# Building a nanobody against a NifU family protein

The target is a NifU family protein from Trebonia; the sequence used may be one domain of it.

Target sequence: MQDIASMLAADGYNLAVEELGHRVALTVSPGPEACEDCLVPKDVFRGIAAHQLGIEGDLIDITYPADLPGYQGSTH

Starting nanobody, numbered sequentially from its first residue: QVKLQESGGGLVQPGESLTLSCAVSVRILDGQLTGWYRQAPGKQREMVASIFKNGGTLYLDSVKGRFTVSRDNTKNTVKLQMNSLKPEDTAIYYCNAILLARGSSAQYWGQGTQVTVSS

The structures and the effects on binding described here all come from a structure prediction model and its scoring of the interface; none were measured.

## F52D

Problem: F52 sits in CDR2 of the starting nanobody, which serves as the first reference. The model gives no trustworthy arrangement of this nanobody on the target, so the partners of F52 are unknown. Could a small, negatively charged side chain serve better than a large aromatic one?

Solution: F52→D is predicted to impair binding, and the reference stays as it is. The mutated design also lacks a reliable pose, so the contacts offer no explanation.

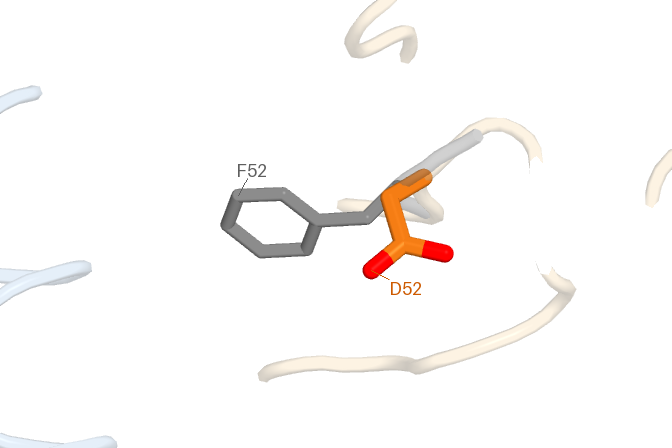
F52→D, with the old side chain in gray, the new one in orange and the target in blue; the old binder is laid onto the new pose, and no target residue is close enough to be drawn. In every panel, a dashed line is a polar contact in that particular model; the discussion ignores those that don't recur across predictions.

## N54S + L58Y

Problem: Two more CDR2 residues, N54 and L58, have no dependable contacts in the reference. What happens if N54 becomes the smaller serine while L58 becomes an aromatic tyrosine?

Solution: The double mutation is inferior by the score, so neither change is kept. The model still cannot place the binder with confidence. The two mutations came together, so their effects cannot be separated.

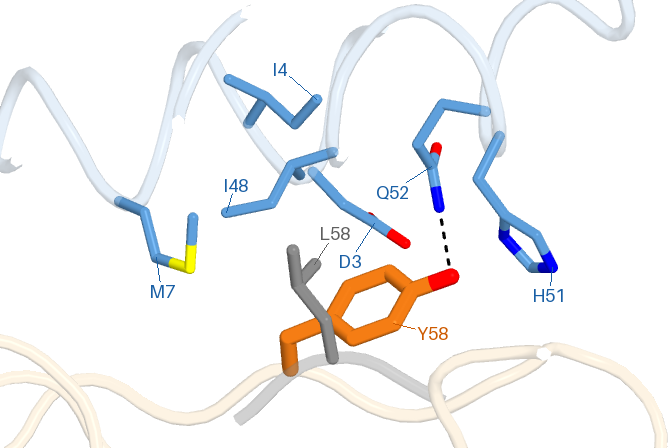
L58→Y near target residues D3, I4, M7, I48, H51 and Q52.

## S105L

Problem: S105 lies in CDR3, again with no established partner on the target. Would a greasy leucine give this loop more to hold on to?

Solution: S105→L is predicted to be deleterious, and serine remains in the reference. No reliable contacts appear for L105, which leaves the result unexplained.

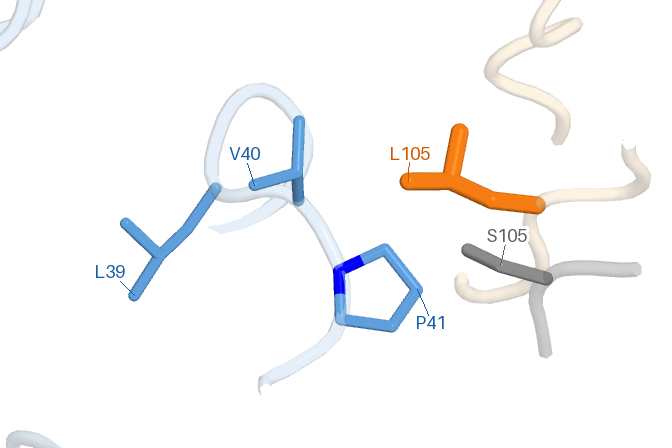
S105→L near target residues L39, V40 and P41.

## Q32T + S105R

Problem: This design changes Q32 in CDR1 to the shorter threonine and S105 in CDR3 to a long, positively charged arginine. The contacts of both original residues are still unknown. Does the combination help?

Solution: It does not: the pair is predicted to impair binding and is dropped. The pose remains uncertain, and nothing shows which of the two mutations matters more.

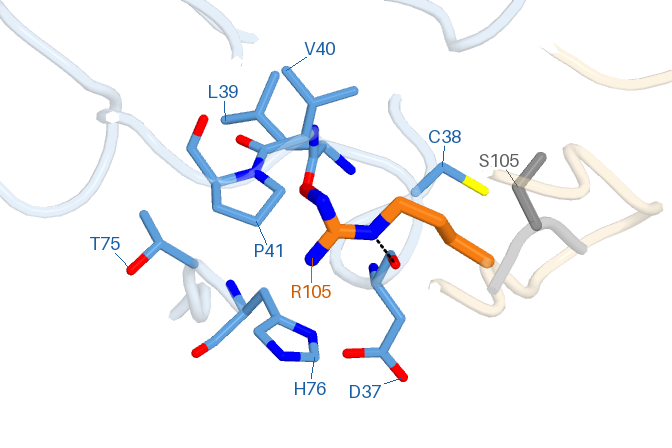
S105→R, with the old binder laid onto the new pose, near target residues D37, C38, L39, V40, P41, T75 and H76.

## S105P

Problem: What if S105, whose surroundings in the reference are unresolved, becomes proline, a compact residue that stiffens the loop?

Solution: S105→P is predicted to be neutral, and the reference keeps its serine. P105 does rest against P41 and H76 of the target, but this modelled contact brings no clear gain.

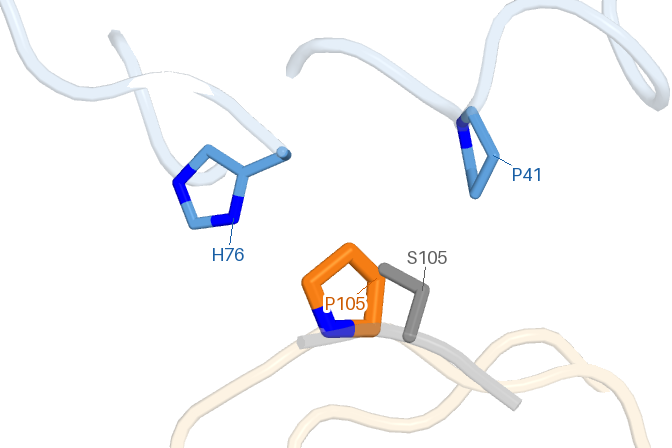
S105→P near target residues P41 and H76.

## F52N + K53R

Problem: Neighbours F52 and K53 in CDR2 have no trusted contacts in the reference. Here the aromatic F52 becomes a small polar asparagine, and K53 becomes arginine, which keeps the positive charge. Can this pair anchor the loop?

Solution: The pair is predicted to improve binding by a large margin, and both mutations enter the new reference. The side chain of N52 hydrogen-bonds to D11 and to the backbone of M7, packing against both residues, while R53 packs on C38. Asparagine's small size and polarity probably suit this spot, though the gain belongs to the pair.

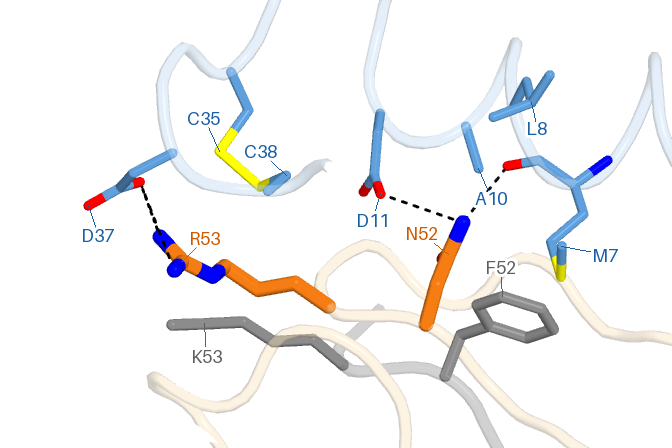
F52→N and K53→R near target residues M7, L8, A10, D11, C35, D37 and C38.

## L33Q + Y59H

Problem: In the new reference, L33 of CDR1 packs on V40 of the target, and Y59 of CDR2 only grazes Q52. Can both positions take more polar side chains, glutamine and histidine?

Solution: The design is far inferior by the score, so L33 and Y59 stay. The confident pose is lost. Polar glutamine is probably a poor match for the hydrophobic V40, but the share of Y59→H in the loss is unknown.

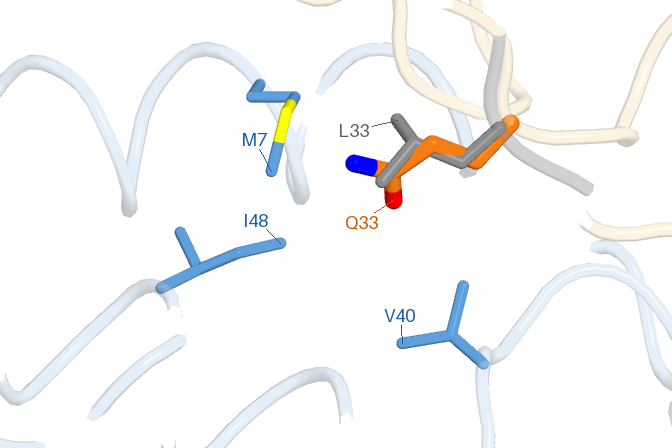
L33→Q, laid onto the earlier design's pose, near target residues M7, V40 and I48.

## Q32A

Problem: The side chain of Q32 in CDR1 hydrogen-bonds to the backbone of D37 and L39 in a target loop, and it packs on C38 and V40. How much rests on this one residue?

Solution: A great deal, it seems. Q32→A is predicted to impair binding severely, and glutamine is retained. Alanine is short and cannot form side-chain hydrogen bonds, which likely explains the loss of a reliable pose. With a single mutation, the effect is clearly tied to this position.

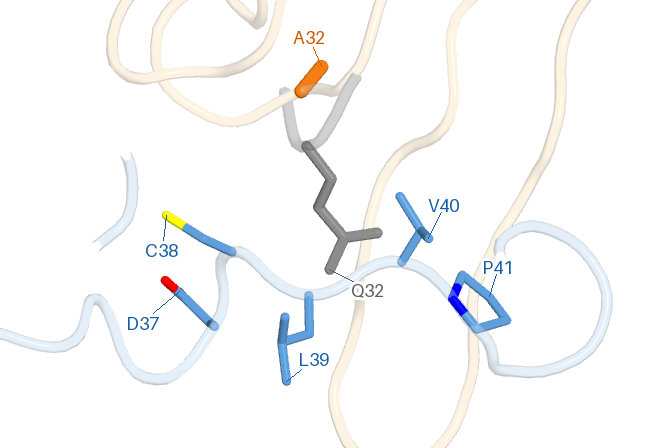
Q32→A, laid onto the earlier design's pose, near target residues D37, C38, L39, V40 and P41.

## L33I + N54Y

Problem: L33 packs on the target's V40. N54 packs on A10 and D11, and hydrogen-bonds to D11 through both its backbone and its side chain. Would isoleucine at 33 and a large aromatic tyrosine at 54 do the same work?

Solution: Together they are predicted to be strongly deleterious, and the reference is unchanged. No dependable contacts remain. A bulky, rigid ring may fit badly beside A10 and D11, but L33→I could also contribute.

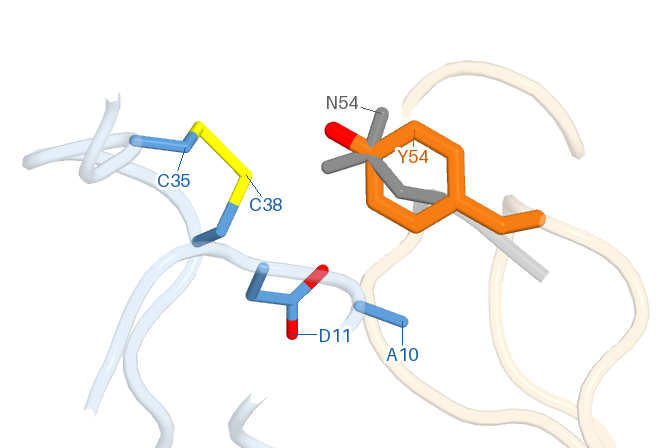
N54→Y near target residues A10, D11, C35 and C38.

## N52Y + S105Y

Problem: N52 hydrogen-bonds to D11 and to the backbone of M7, while S105 packs on P41. Can tyrosine, which is larger but still has a polar group, replace both?

Solution: Predicted binding falls sharply, and both original residues stay. The model no longer finds a convincing pose. Tyrosine is probably too large for the place N52 occupies, although S105→Y may share the blame.

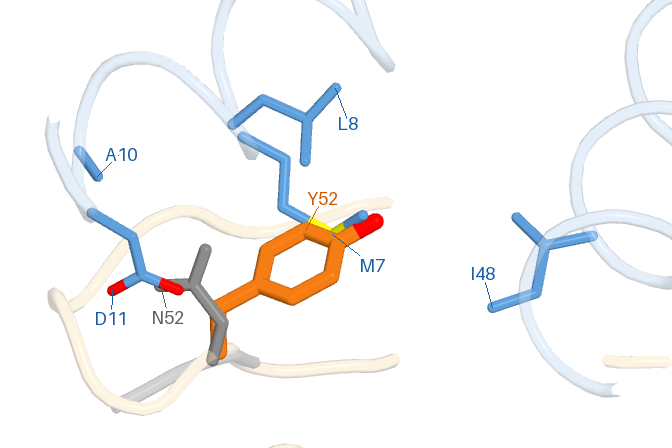
N52→Y, laid onto the earlier design's pose, near target residues M7, L8, A10, D11 and I48.

## N54R

Problem: N54 makes a compact set of contacts with A10 and D11, including two kinds of hydrogen bond to D11. Could a long, positively charged arginine do more here?

Solution: N54→R is predicted to improve binding, and it joins the reference. R54 keeps the backbone hydrogen bond to D11 and the packing on A10 and D11. It gives up the side-chain bond to D11 but adds packing on C35 and a side-chain hydrogen bond to the backbone of E33. Arginine's extra length is the likely advantage. Elsewhere, L33 now also packs on M7, while L58 loses contact with Q52.

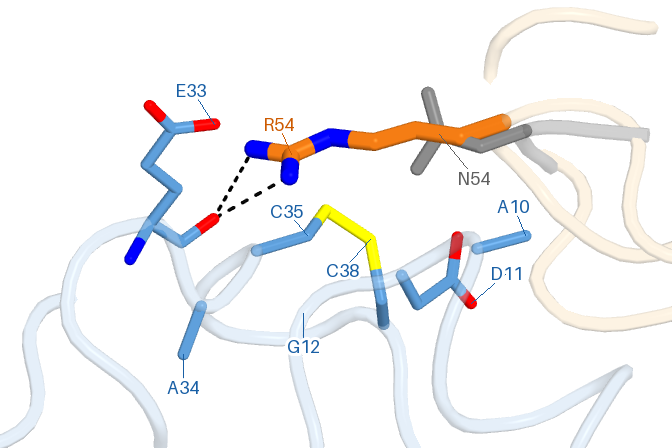
N54→R near target residues A10, D11, G12, E33, A34, C35 and C38.

## Y59I + L100V

Problem: Y59 has only a marginal contact with Q52, while L100 in CDR3 packs on D37 and H76. Are these positions open to isoleucine and the smaller valine?

Solution: The combination is predicted to be neutral, so the reference is left alone. I59 lies at the edge of D3, V100 only brushes D37, and L58 loses its packing on M7. These weaker contacts seem to cost little overall.

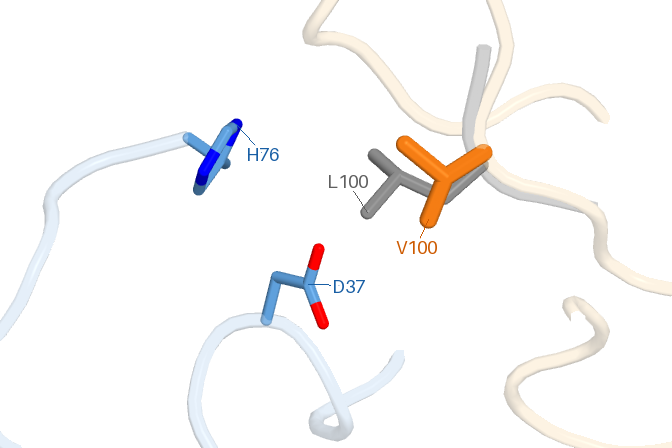
L100→V near target residues D37 and H76.

## N52F + S104D

Problem: N52 still holds M7 and D11 through hydrogen bonds and packing. S104 in CDR3 has no lasting target contact. What follows if 52 becomes aromatic again and 104 gains a negative charge?

Solution: The design is far worse by the score and is rejected. F52 packs on M7, V40 and I48, and R53 gains a hydrogen bond to the backbone of D37, yet L33 and L58 both lose their packing on M7. Phenylalanine cannot replace asparagine's side-chain hydrogen bonds, a likely part of the cost. D104 makes no steady contact, so its role is unclear.

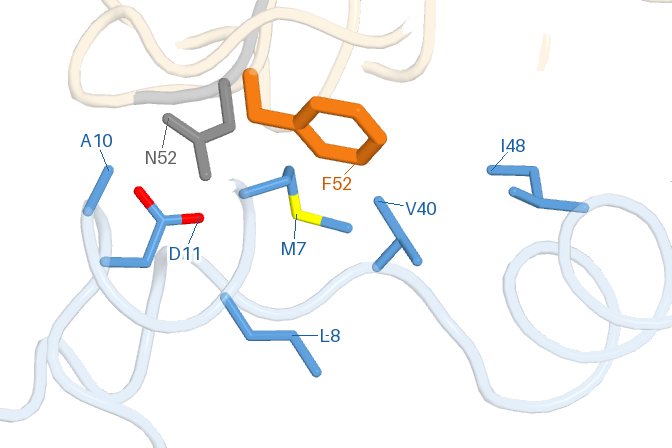
N52→F near target residues M7, L8, A10, D11, V40 and I48.

## L58M + I98P

Problem: L58 in CDR2 packs on D3, I4 and M7, and I98 in CDR3 packs on V40 and V44. Can methionine and proline fill these hydrophobic roles?

Solution: The pair is predicted to impair binding greatly, and L58 and I98 remain. The trusted pose disappears. Proline offers less hydrophobic bulk than isoleucine and restricts the loop, so it is a plausible culprit, but the pair does not isolate it.

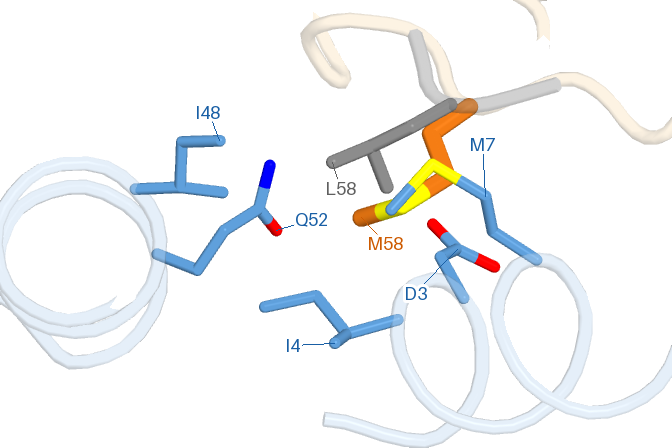
L58→M, laid onto the earlier design's pose, near target residues D3, I4, M7, I48 and Q52.

## L29S + L33M

Problem: Both residues are in CDR1. L29 has no stable target contact, while L33 packs on M7 and V40. Does it help to make 29 small and polar and give 33 a longer, more flexible hydrophobic chain?

Solution: This design is superior by the score, and both mutations pass into the reference. M33 keeps M7 and V40 and adds packing on I48, probably thanks to its length. S29 still touches nothing steadily, but its contribution cannot be ruled out.

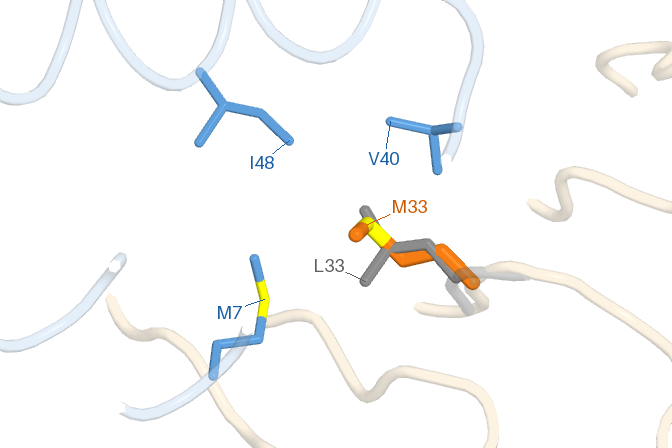
L33→M near target residues M7, V40 and I48.

## R54Y

Problem: R54 packs on A10, D11 and C35, with a backbone hydrogen bond to D11 and a side-chain one to the backbone of E33. Could tyrosine, also large, take over?

Solution: R54→Y is predicted to be highly deleterious, so arginine stays. No reliable pose survives. Size alone is evidently not enough; tyrosine lacks arginine's flexibility and positive charge, either of which may matter beside D11.

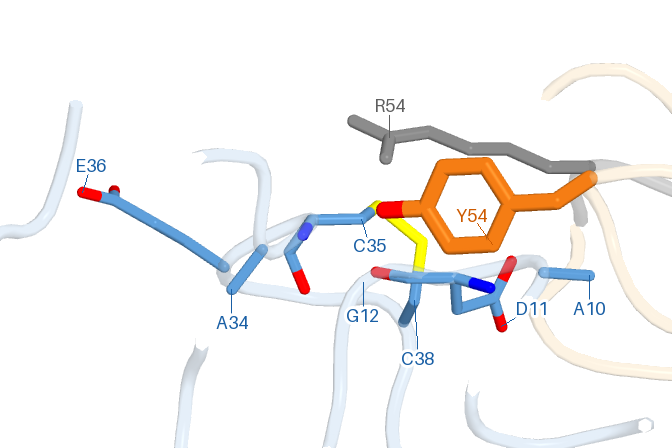
R54→Y, laid onto the earlier design's pose, near target residues A10, D11, G12, A34, C35, E36 and C38.

## Q32N + R53Y

Problem: Q32 holds the backbone of D37 and L39 and packs on C38 and V40. R53 now packs on C35 and C38 and forms a salt bridge with D37. Can a shorter amide and an uncharged aromatic ring stand in?

Solution: Predicted binding drops heavily, and neither mutation is adopted. The confident interface is gone. Tyrosine cannot form the salt bridge, and asparagine may be too short, but their separate costs are unknown.

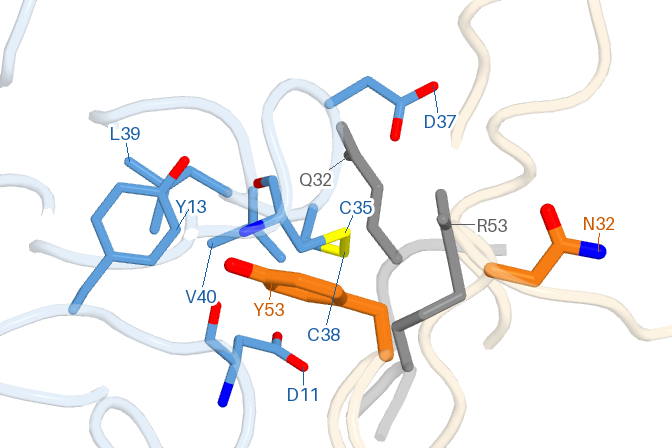
R53→Y and Q32→N, laid onto the earlier design's pose, near target residues D11, Y13, C35, D37, C38, L39 and V40.

## N52I + R53L

Problem: N52 hydrogen-bonds to D11 and the backbone of M7, and R53 pairs with D37. Would two purely hydrophobic side chains, isoleucine and leucine, hold this part of the target?

Solution: By the score they are much inferior, and the reference is kept. The model finds no dependable placement. Both replacements lack the polarity needed for the original bonds to D11 and D37, which probably explains much of the loss.

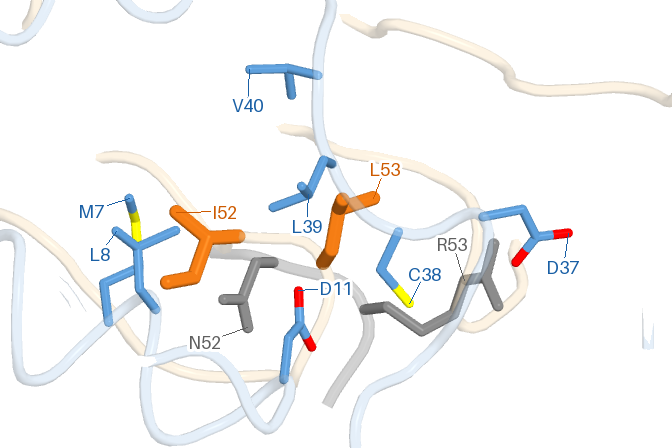
N52→I and R53→L, laid onto the earlier design's pose, near target residues M7, L8, D11, D37, C38, L39 and V40.

## Q32F + R53H

Problem: The same Q32 hydrogen bonds and R53 salt bridge are in question. Can phenylalanine at 32 and histidine at 53 preserve the interface?

Solution: This design is predicted to bind far less well, and the reference stands. Its pose is no longer reliable. Phenylalanine has no side-chain hydrogen bonds to offer, and histidine is shorter and less reliably charged than arginine; either could be responsible.

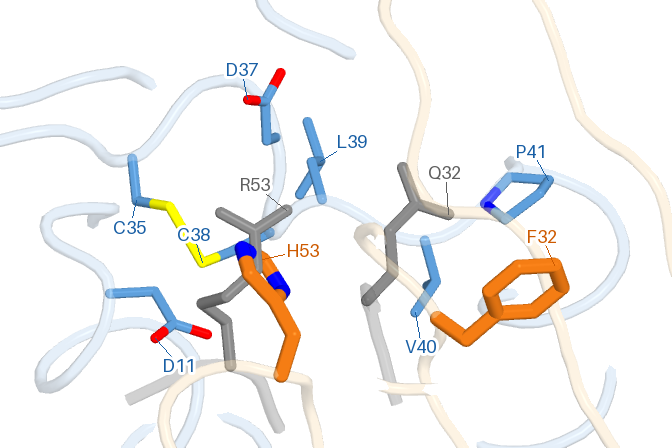
R53→H and Q32→F near target residues D11, C35, D37, C38, L39, V40 and P41.

## The best design

The overall best is the design that carries L29→S, L33→M, F52→N, K53→R and N54→R. It is predicted to be far better than the starting nanobody, with a confident modelled interface.

Final nanobody sequence: QVKLQESGGGLVQPGESLTLSCAVSVRISDGQMTGWYRQAPGKQREMVASINRRGGTLYLDSVKGRFTVSRDNTKNTVKLQMNSLKPEDTAIYYCNAILLARGSSAQYWGQGTQVTVSS

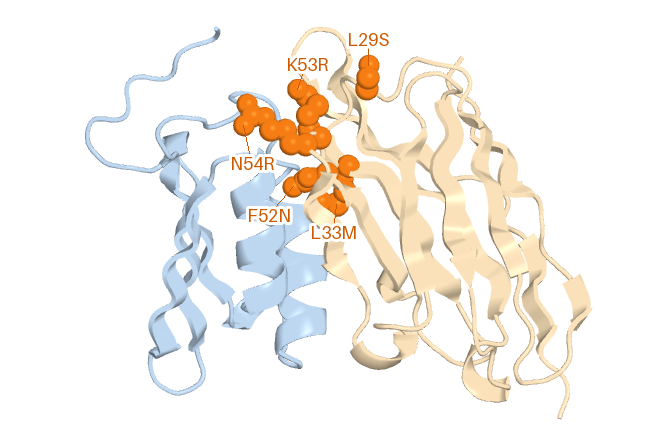
The whole final complex, with the target in pale blue, the binder in pale orange and the side chains that differ from the start as orange spheres.

## What this target wants from a binder

The predictions favor a binder that combines polar anchors with a hydrophobic patch. In CDR1, position 32 wants glutamine, which reaches the backbone of D37 and L39. Alanine fails there on its own, and threonine, asparagine and phenylalanine all fail in pairs. Position 33 favors a long hydrophobic side chain facing M7, V40 and I48. Methionine does best, although it arrived with L29→S.

CDR2 carries much of the interface. Position 52 favors small, uncharged, polar asparagine beside M7 and D11; aspartate, tyrosine, phenylalanine and isoleucine all score worse, the last three in pairs. Position 53 appears to need arginine's positive charge near D37, though its replacements were never tested alone. At 54, arginine beats asparagine, and tyrosine is strongly disfavored. Leucine at 58 packs on D3, I4 and M7, and neither paired replacement helped.

In CDR3, I98 supplies hydrophobic contact with V40 and V44. Position 105 gains nothing from the changes tried: proline is neutral, leucine is worse, and arginine and tyrosine lose in pairs. Positions 59 and 100 look more tolerant, since their joint change is neutral.

At the edge, K64 of the binder forms a salt bridge with the target's D3, while the binder's D61 sits close to that same acid, an unfavorable like-charge pairing that was never tested. With D3, D11 and D37 all at the site, added negative charge is a risk. It is also best to avoid rigid aromatic rings at 52 and 54, and swaps that give up the hydrogen bonds of Q32 and N52.